# Designing a nanobody against a PH domain-containing protein

The target is a PH (Pleckstrin Homology) domain-containing protein from Abyssicoccus albus.

Target sequence: MKLNELKFDELYPTEKVGPSVVGTVEYEIEGQSEYKAAYILTNERLIMNALMKDEVYQRNIPYNAIQSGFIQEDDLFLQMGEMRVKMKDIIEGDKEQFVEYLNEQLNK

Starting nanobody, numbered sequentially like the target: QVQLQESGGGLVQPGGSLRLSCAASGDISSINLNGWYRQSPGKQRELVATINNDGSTLHVYSVKGRFTISRENAKNAWYLQMNSLKPEDTGVYYCHAFRNPFYESWGQGTQVTVSS

Folding the sequences together gives this model.
């Protein structure tokens, strides 16, 4: 199963898929602190697909929930409110291209 | 655990107005984004408007100029003022609270029907 793929009916009619990355997101919840996940950018939003117990959990993140994205020590960080969310061990996607595209969306 | 309750839906004629309210309770201190979504018959739930902690708003094109999201921090509430309503605005409206990708909350929805 590829986390960075979207089903046809998941996109808004005018939505275009942009860059994506696949890696490991760190967040402490119910005794688990690491999740294999994809971030998929579009011209409308960031879509996160996270693998949890063999199920894909999808979250739709409007761009005004994100203040910035950047690379630090080879890891990708997203600032969301007071929280900085880390994705490490990126195995698919171009993280520099991802951040460039994201920051273009954040500056529109 | 954030609990959300919508109110203010109903039946209205085209051109009319409604004001939706969302009341939040529970652990509300770290909500990053407050929002409204809607679901029309036969369609998936779609974003309508959001407001972040800095007061920045986003309204989708189909409602821009007609709908206004606002927030009243003292009451832990946010609102959707809906003016110039059209039949295509008919649907179930859900309030939404977003903290981060792993924590979001939804209300149960309130029906808005625009019909002559």
């Amino acid at each position: 199963m590829k986390l960075n793929e979207l089903k046809f009916d998941e996109l808004y009619p005018t939505e275009k898929v942009g860059p994506s990355v696949v890696g490991t997101v760190e967040y402490e919840i119910e005794g688990q602190s690491e999740y294999k996940a994809a971030y998929i950018l579009t011209n409308e939003r960031l879509i996160m697909n996270a693998l949890m117990k063999d199920e894909v959990y999808q979250r739709n993140i409007p761009y005004n929930a994100i203040q910035s994205g950047f690379i630090q020590e080879d890891d990708l960080f997203l600032q969301m409110g007071e929280m900085r969310v880390k994705m490490k061990d990126i195995i698919e996607g171009d993280k520099e291209q991802f951040v460039e595209y994201l920051n273009e969306q954040l500056n529109k | 655990q954030v609990q959300l309750q919508e109110s203010g839906g109903g039946l209205v004629q085209p051109g009319g107005s409604l004001r939706l309210s969302c009341a939040a309770s529970g652990d509300i201190s770290s909500i990053n984004l407050n929002g409204w979504y809607r679901q029309s018959p036969g369609k998936q739930r779609e974003l309508v408007a959001t407001i972040n902690n800095d007061g920045s708003t986003l309204h989708v094109y189909s409602v821009k100029g007609r709908f206004t999201i606002s927030r009243e921090n003292a009451k832990n509430a946010w609102y959707l003022q809906m003016n110039s309503l059209k039949p295509e605005d008919t649907g179930v409206y859900y309030c939404h609270a977003f903290r981060n990708p792993f924590y979001e909350s939804w209300g149960q929805g309130t029906q808005v029907t625009v019909s002559s």

Every structure and binding outcome here is a computational prediction rather than a measurement.

## Step 1: L58E and N100V

Problem: What happens with an acid in the binder's CDR2 and a nonpolar valine in CDR3?

Solution: The pair is predicted to bind more weakly, so the starting design remains the current lead. E58 rests against target N64 as leucine did. Valine, however, trades asparagine's hydrogen bond to target Y27 and packing on Y27 and M83 for contact with M80. Binder P101 also loses its backbone bond to target R59. These lost bonds may matter, though neither swap is tested alone.

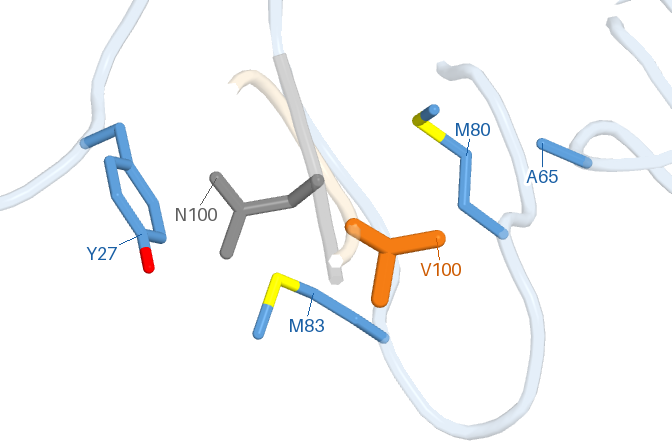
N100V near target Y27, M80 and M83, with the old side chain gray, the new one orange and target residues blue. Throughout, dashed lines are the polar contacts of just the one model drawn; the text goes by what most predictions agree on, which may be fewer bonds.

## Step 2: F102L

Problem: Can leucine stand in for this CDR3 phenylalanine?

Solution: Predicted affinity is far lower, and the swap is dropped. F102 nestles among target V25, Y27, Y35 and M48. The leucine variant cannot be placed reliably on the target, so its contacts are unknown. A smaller side chain may fill this hydrophobic site poorly.

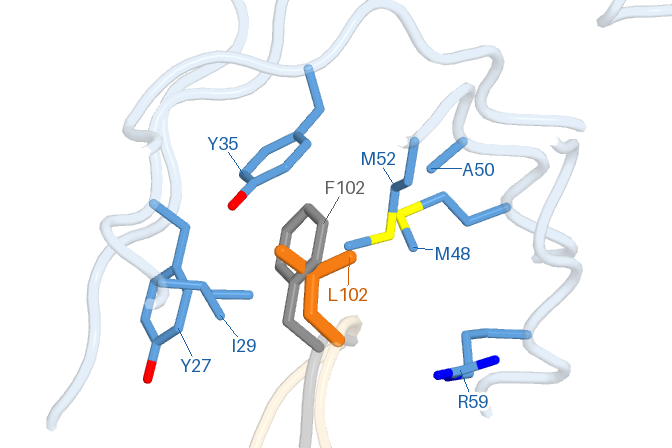
F102L with target Y27, Y35, M48 and M52.

## Step 3: N100D

Problem: How does a negative charge of similar shape fare in CDR3?

Solution: The calculation favors it, and N100D joins the current lead. Aspartate keeps asparagine's hydrogen bond to target Y27 and its packing on Y27 and M83. Binder R99 gains a bond to Y27, and binder N32 reaches target G81. A carboxylate may accept the tyrosine's hydrogen bond better, but the unchanged contacts at 100 cannot establish that.

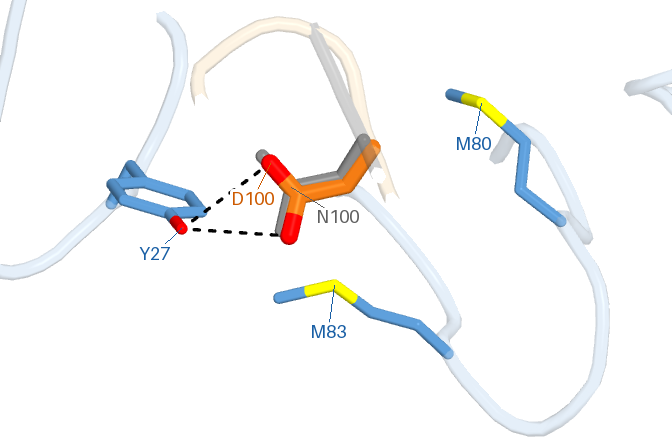
N100D beside target Y27, M80 and M83.

## Step 4: N32Y and L33I

Problem: What do an aromatic ring and a beta-branched neighbor do in CDR1?

Solution: They make a poorer predicted binder and are set aside. Y32 gives up asparagine's bond to the target's A65 backbone, but packs on A65, M80 and G81 and bonds to Q67 and the G81 backbone. I33 retains only A65, losing leucine's contact with target P62 and N64, while binder N52 loses its bond to the N64 backbone. The losses around N64 may outweigh the tyrosine's gains.

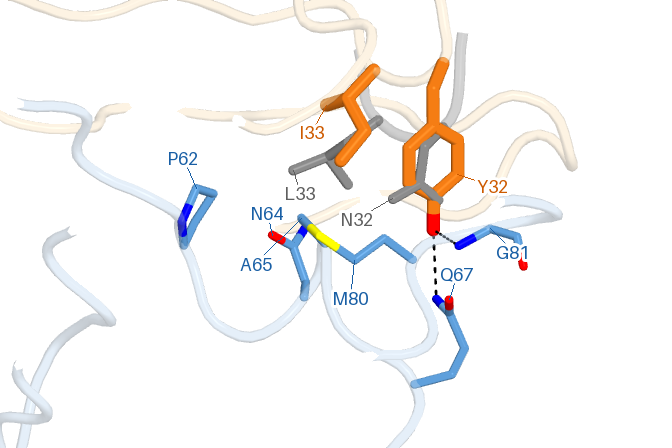
N32Y and L33I with target P62, N64, A65, Q67 and G81.

## Step 5: S56R and R99F

Problem: What follows from adding an arginine to CDR2 while replacing one in CDR3?

Solution: This design is predicted to bind more tightly, and both swaps carry forward. S56 had no lasting contact, whereas R56 bonds through its backbone to target N64. F99 loses arginine's bond to target Y27 and makes no consistent contact itself. Binder P101 adds packing on target V85, while binder N32 lets go of A65 and G81. Since the new bond uses backbone atoms, it does not show a need for arginine, and credit remains shared.

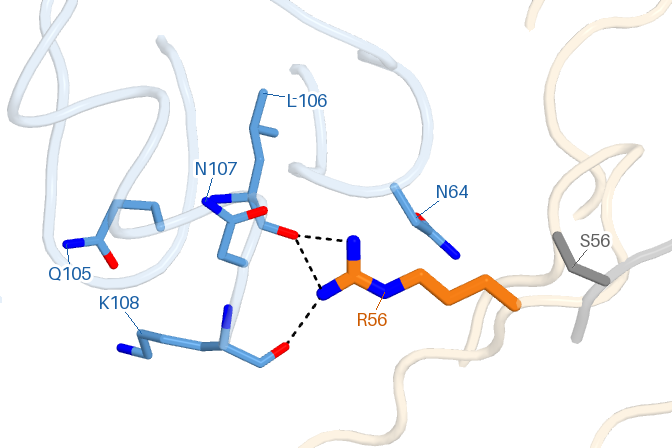
S56R near target N64, L106 and K108.

## Step 6: D100S and P101G

Problem: How does CDR3 respond to two smaller residues?

Solution: The combination is computed to be unfavorable and is discarded. In the current lead, D100 bonds to target Y27, P101 packs against M48, I61, M80 and V85, and both make backbone bonds to R59. S100 instead bonds to the target's E82 backbone, and G101 to the M80 backbone. Glycine offers neither proline's nonpolar surface nor its rigidity, which could explain why binder F98 and F102 also lose some packing.

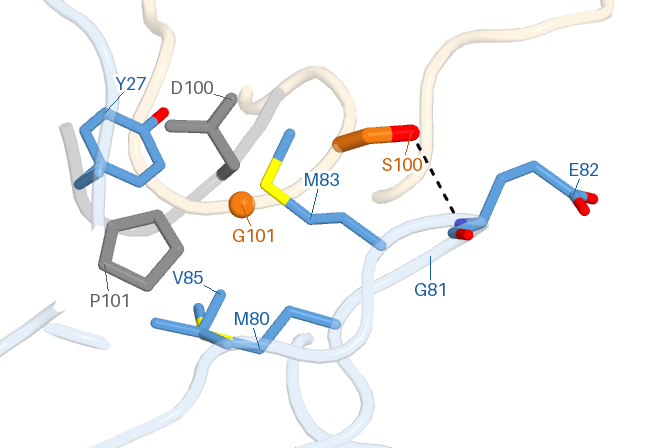
D100S and P101G near target Y27, M80, E82 and V85, with the old binder overlaid on the new pose.

## Step 7: F102I and Y103N

Problem: Can isoleucine and asparagine replace adjacent CDR3 aromatics?

Solution: The calculation strongly disfavors them, leaving the current lead in place. F102 by now contacts target V25, Y27, I29, Y35, M48, A50 and M52. Isoleucine keeps Y27, I29 and M52 and adds a backbone bond to R59. N103 bonds to target Y27, which Y103 only grazed. The new bonds apparently cannot make up for the lost packing.

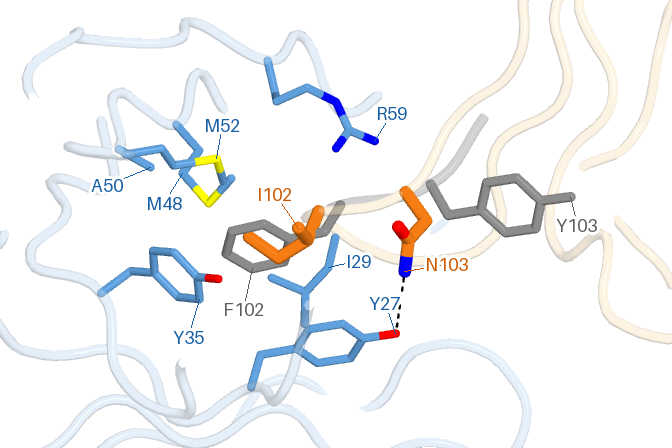
F102I and Y103N with target Y27, I29, Y35, M48 and R59.

## Step 8: L33Q and L58K

Problem: What if leucines in CDR1 and CDR2 become glutamine and lysine?

Solution: Predicted affinity falls sharply, and the pair is rejected. Q33 bonds to the target's N64 backbone and still touches A65, but loses leucine's packing on P62 and N64. K58 lies against N64 as before. Binder L47 and T50 also leave P62, and binder R56 loses its N64 bond. A polar residue at 33 may suit this patch poorly, although the swaps are not separated.

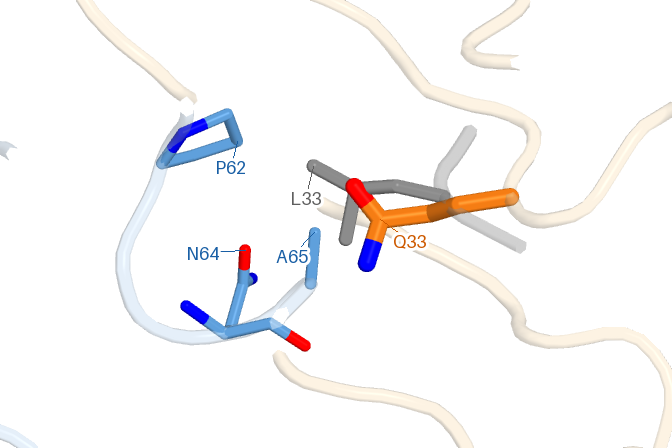
L33Q beside target P62, N64 and A65.

## Step 9: N52Y

Problem: Is there room for tyrosine at this CDR2 position?

Solution: The variant is a much poorer predicted binder, so asparagine stays. Y52 still bonds to the target's N64 backbone, but binder L33 loses P62 and N64, and binder L47 moves from P62 to N64. The bulky ring seems to displace its neighbors.

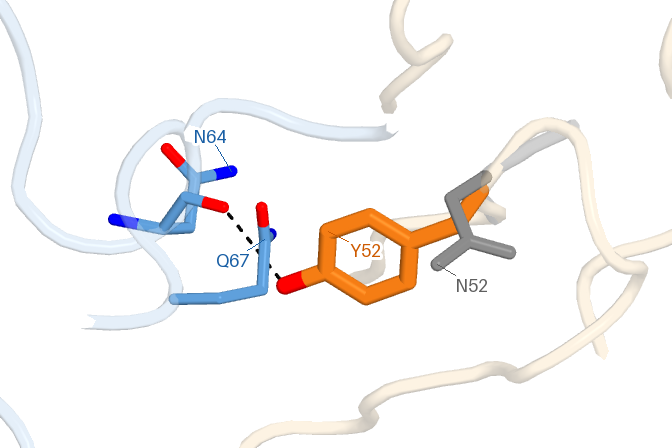
N52Y near target N64 and Q67, with the old binder superimposed on the new pose.

## Step 10: D100L

Problem: How does leucine compare with the CDR3 aspartate?

Solution: It is predicted to bind far more weakly and is not kept. L100 packs on target M80 and M83 but loses aspartate's bonds to Y27 and R59. Binder P101 also parts from M48, I61 and R59. Despite the nearby methionines, position 100 appears to need a polar partner for Y27 that keeps the loop seated.

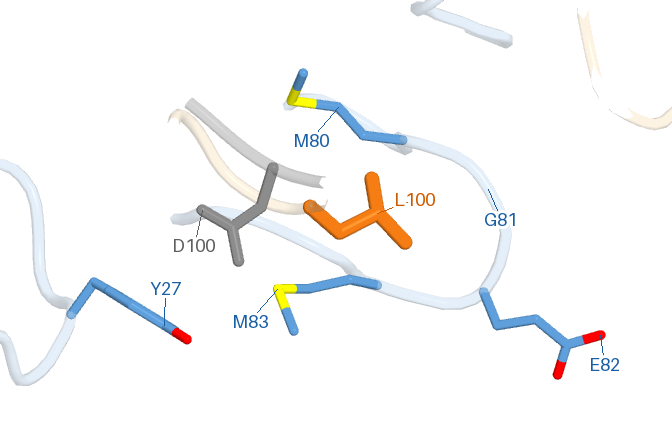
D100L with target Y27, M80 and M83.

## Step 11: L33F and R56K

Problem: What comes of a larger hydrophobe in CDR1 and a different positive residue in CDR2?

Solution: Together they are computed to be strongly unfavorable, and the current lead stands. F33 keeps leucine's contact with target P62 and A65 but loses N64. K56 only brushes N64 and L106, without arginine's backbone bond. Both loosen the hold on N64, so either could be responsible.

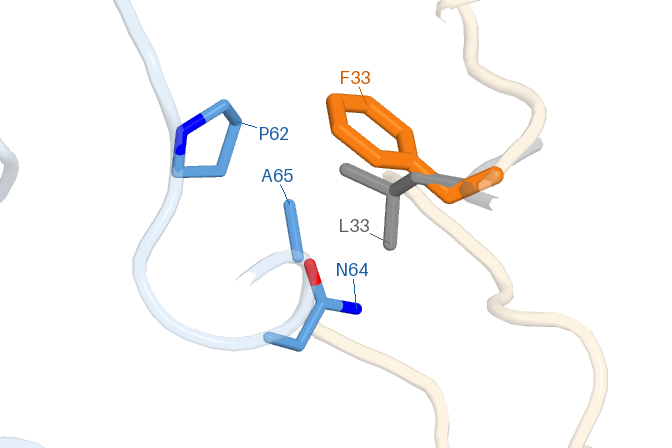
L33F against target P62, N64 and A65.

## Step 12: D100L and Y103D

Problem: Can the CDR3 acid move from position 100 to 103?

Solution: Predicted affinity is far lower, so neither swap is retained. L100 again exchanges the bonds to target Y27 and R59 for packing on M80 and M83, and binder P101 again loses M48, I61 and R59. D103 finds no stable partner where tyrosine skimmed Y27 and R59. The relocated charge does not rescue the leucine.

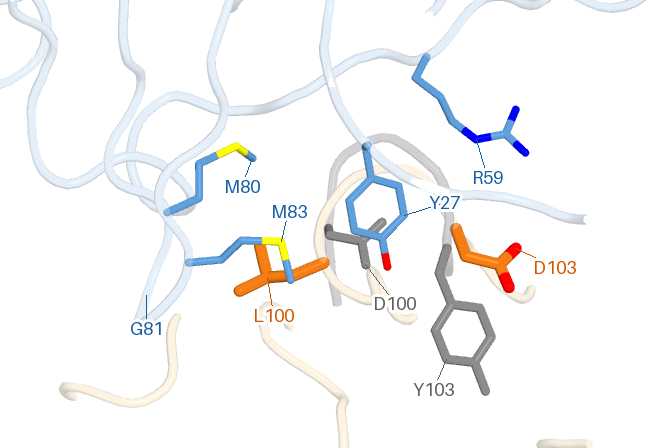
D100L and Y103D near target Y27, R59, M80 and M83.

## Step 13: N52D and F102V

Problem: What do an aspartate in CDR2 and a valine in CDR3 bring?

Solution: The calculation heavily disfavors the pair, which is dropped. N52 had bonded to the target's N64 backbone and F102 had filled the hydrophobic site, but the variant yields no dependable bound structure. Step 2 makes valine a suspect, while the effect of N52D remains unresolved.

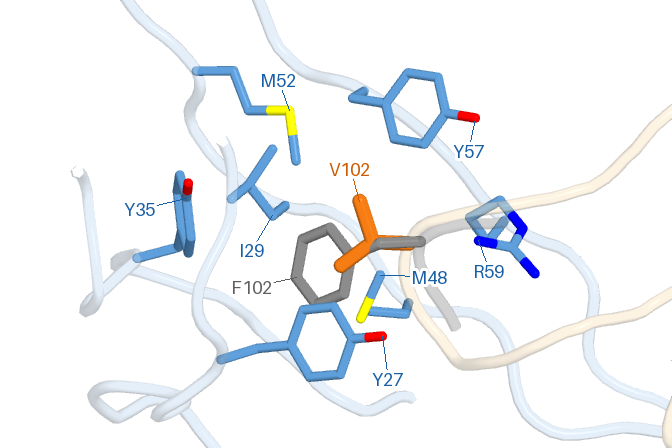
F102V with target Y27, Y35, M48 and M52.

## Step 14: F102Y

Problem: What does adding a hydroxyl to this CDR3 ring do?

Solution: Binding is predicted to be much weaker, so phenylalanine remains. Tyrosine keeps contact with target V25, Y27, I29 and M48 but loses Y35, A50 and M52. Its hydroxyl gains no hydrogen bond to the target and may prevent a snug fit. Aromatic character alone is apparently not enough.

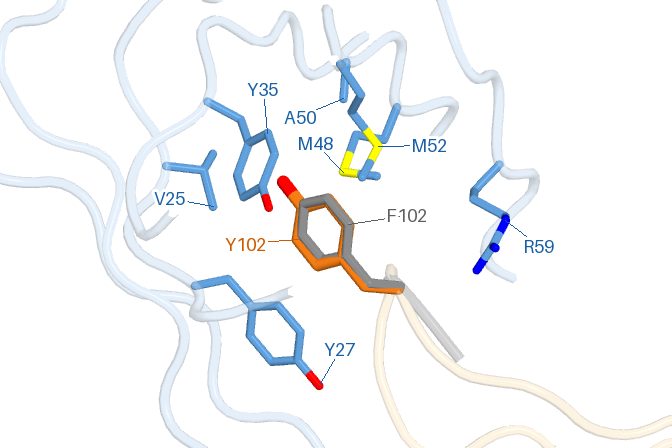
F102Y among target V25, Y27, Y35, A50 and M52.

## Step 15: N32P and D100T

Problem: How do proline in CDR1 and threonine in CDR3 fare?

Solution: The result is a far poorer predicted binder and is not carried forward. P32 packs on target M80, which asparagine hardly reached. T100 keeps the packing on Y27 and M83 but loses the bonds to Y27 and R59. Being polar may not suffice at 100, though proline could also strain CDR1.

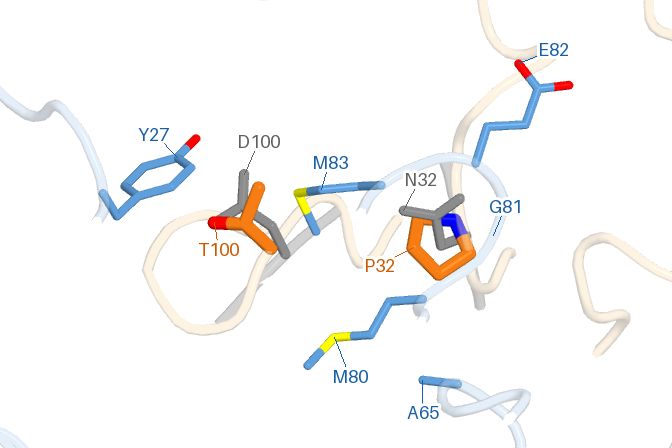
N32P and D100T near target Y27, M80 and M83.

## Step 16: L58K and E104D

Problem: What happens with lysine in CDR2 and a shorter acid in CDR3?

Solution: Predicted affinity is higher, and both swaps enter the current lead. K58 still packs on target N64 and adds a bond to the backbone of K108, the target's last residue. D104 preserves glutamate's packing and salt bridge with target R59. Binder N52 gains another bond to N64, although binder L47 and T50 lose P62. Lysine's reach may help, but neither swap is isolated. Its presence here does point toward L33Q as the trouble in step 8.

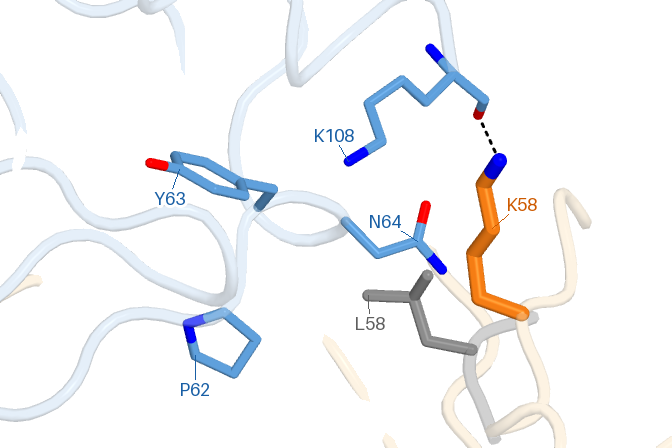
L58K with target P62, N64 and K108.

## Step 17: F98W

Problem: Does a larger aromatic suit this CDR3 position?

Solution: The swap is disfavored by the calculation, so F98 stays. Tryptophan touches the same target residues, I61, A65 and M80. Meanwhile, binder F102 loses target A50, and binder D104 loses its packing on R59. The larger ring may nudge the loop out of place.

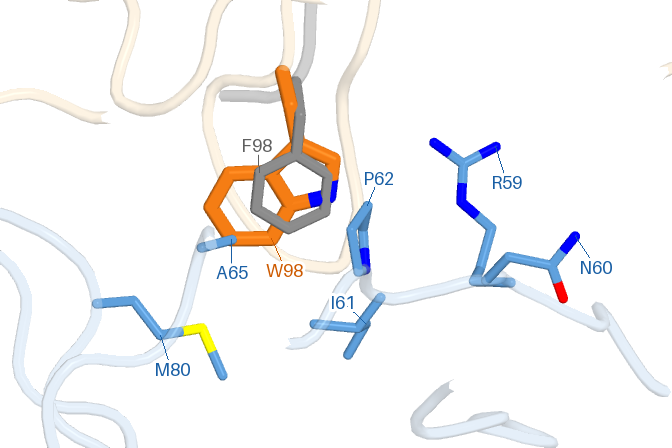
W98, from the F98W swap, beside target I61, A65 and M80.

## The final design

The best design comes from step 16 and carries S56R, L58K, R99F, N100D and E104D. It is predicted to bind far more tightly than the start, with a confidently modelled interface.

Final sequence: QVQLQESGGGLVQPGGSLRLSCAASGDISSINLNGWYRQSPGKQRELVATINNDGRTKHVYSVKGRFTISRENAKNAWYLQMNSLKPEDTGVYYCHAFFDPFYDSWGQGTQVTVSS

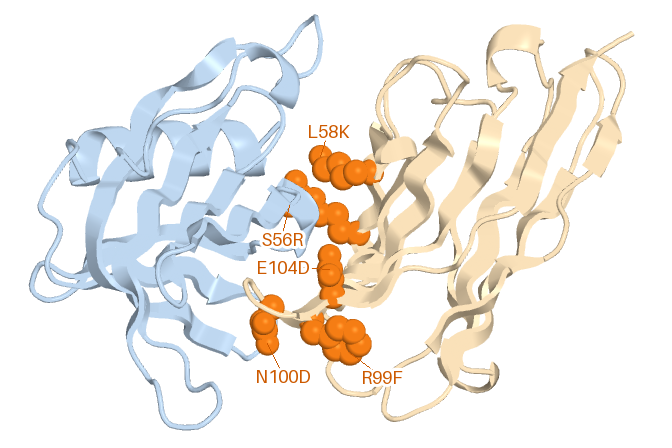
The final complex, with the target pale blue, the binder pale orange and side chains that differ from the start as orange spheres.

## What this target wants

The predictions favor a CDR3 with phenylalanine at 102, filling the target's hydrophobic site around V25, Y27, Y35, M48 and M52. Binder F98 and P101 cover the adjoining I61 and M80. Aspartate is preferred at 100 to bond with target Y27, while an acid at 104 pairs with target R59, which also bonds to the loop's backbone.

The other anchor surrounds target N64. Here the favored design keeps leucine at 33 against P62, N64 and A65, with compact, polar T50 and N52 supplying hydrogen bonds. Binder R56 and K58 touch N64 and reach the target's backbone at L106 and K108, though each arrived with another swap.

The predictions argue against smaller aliphatic residues or tyrosine at 102, losing the Y27 bond at 100, and extra bulk at 52 or 98. Replacing L33 or P101 also looks risky, on evidence from paired swaps only. New contacts seldom appear to pay when they unsettle either anchor.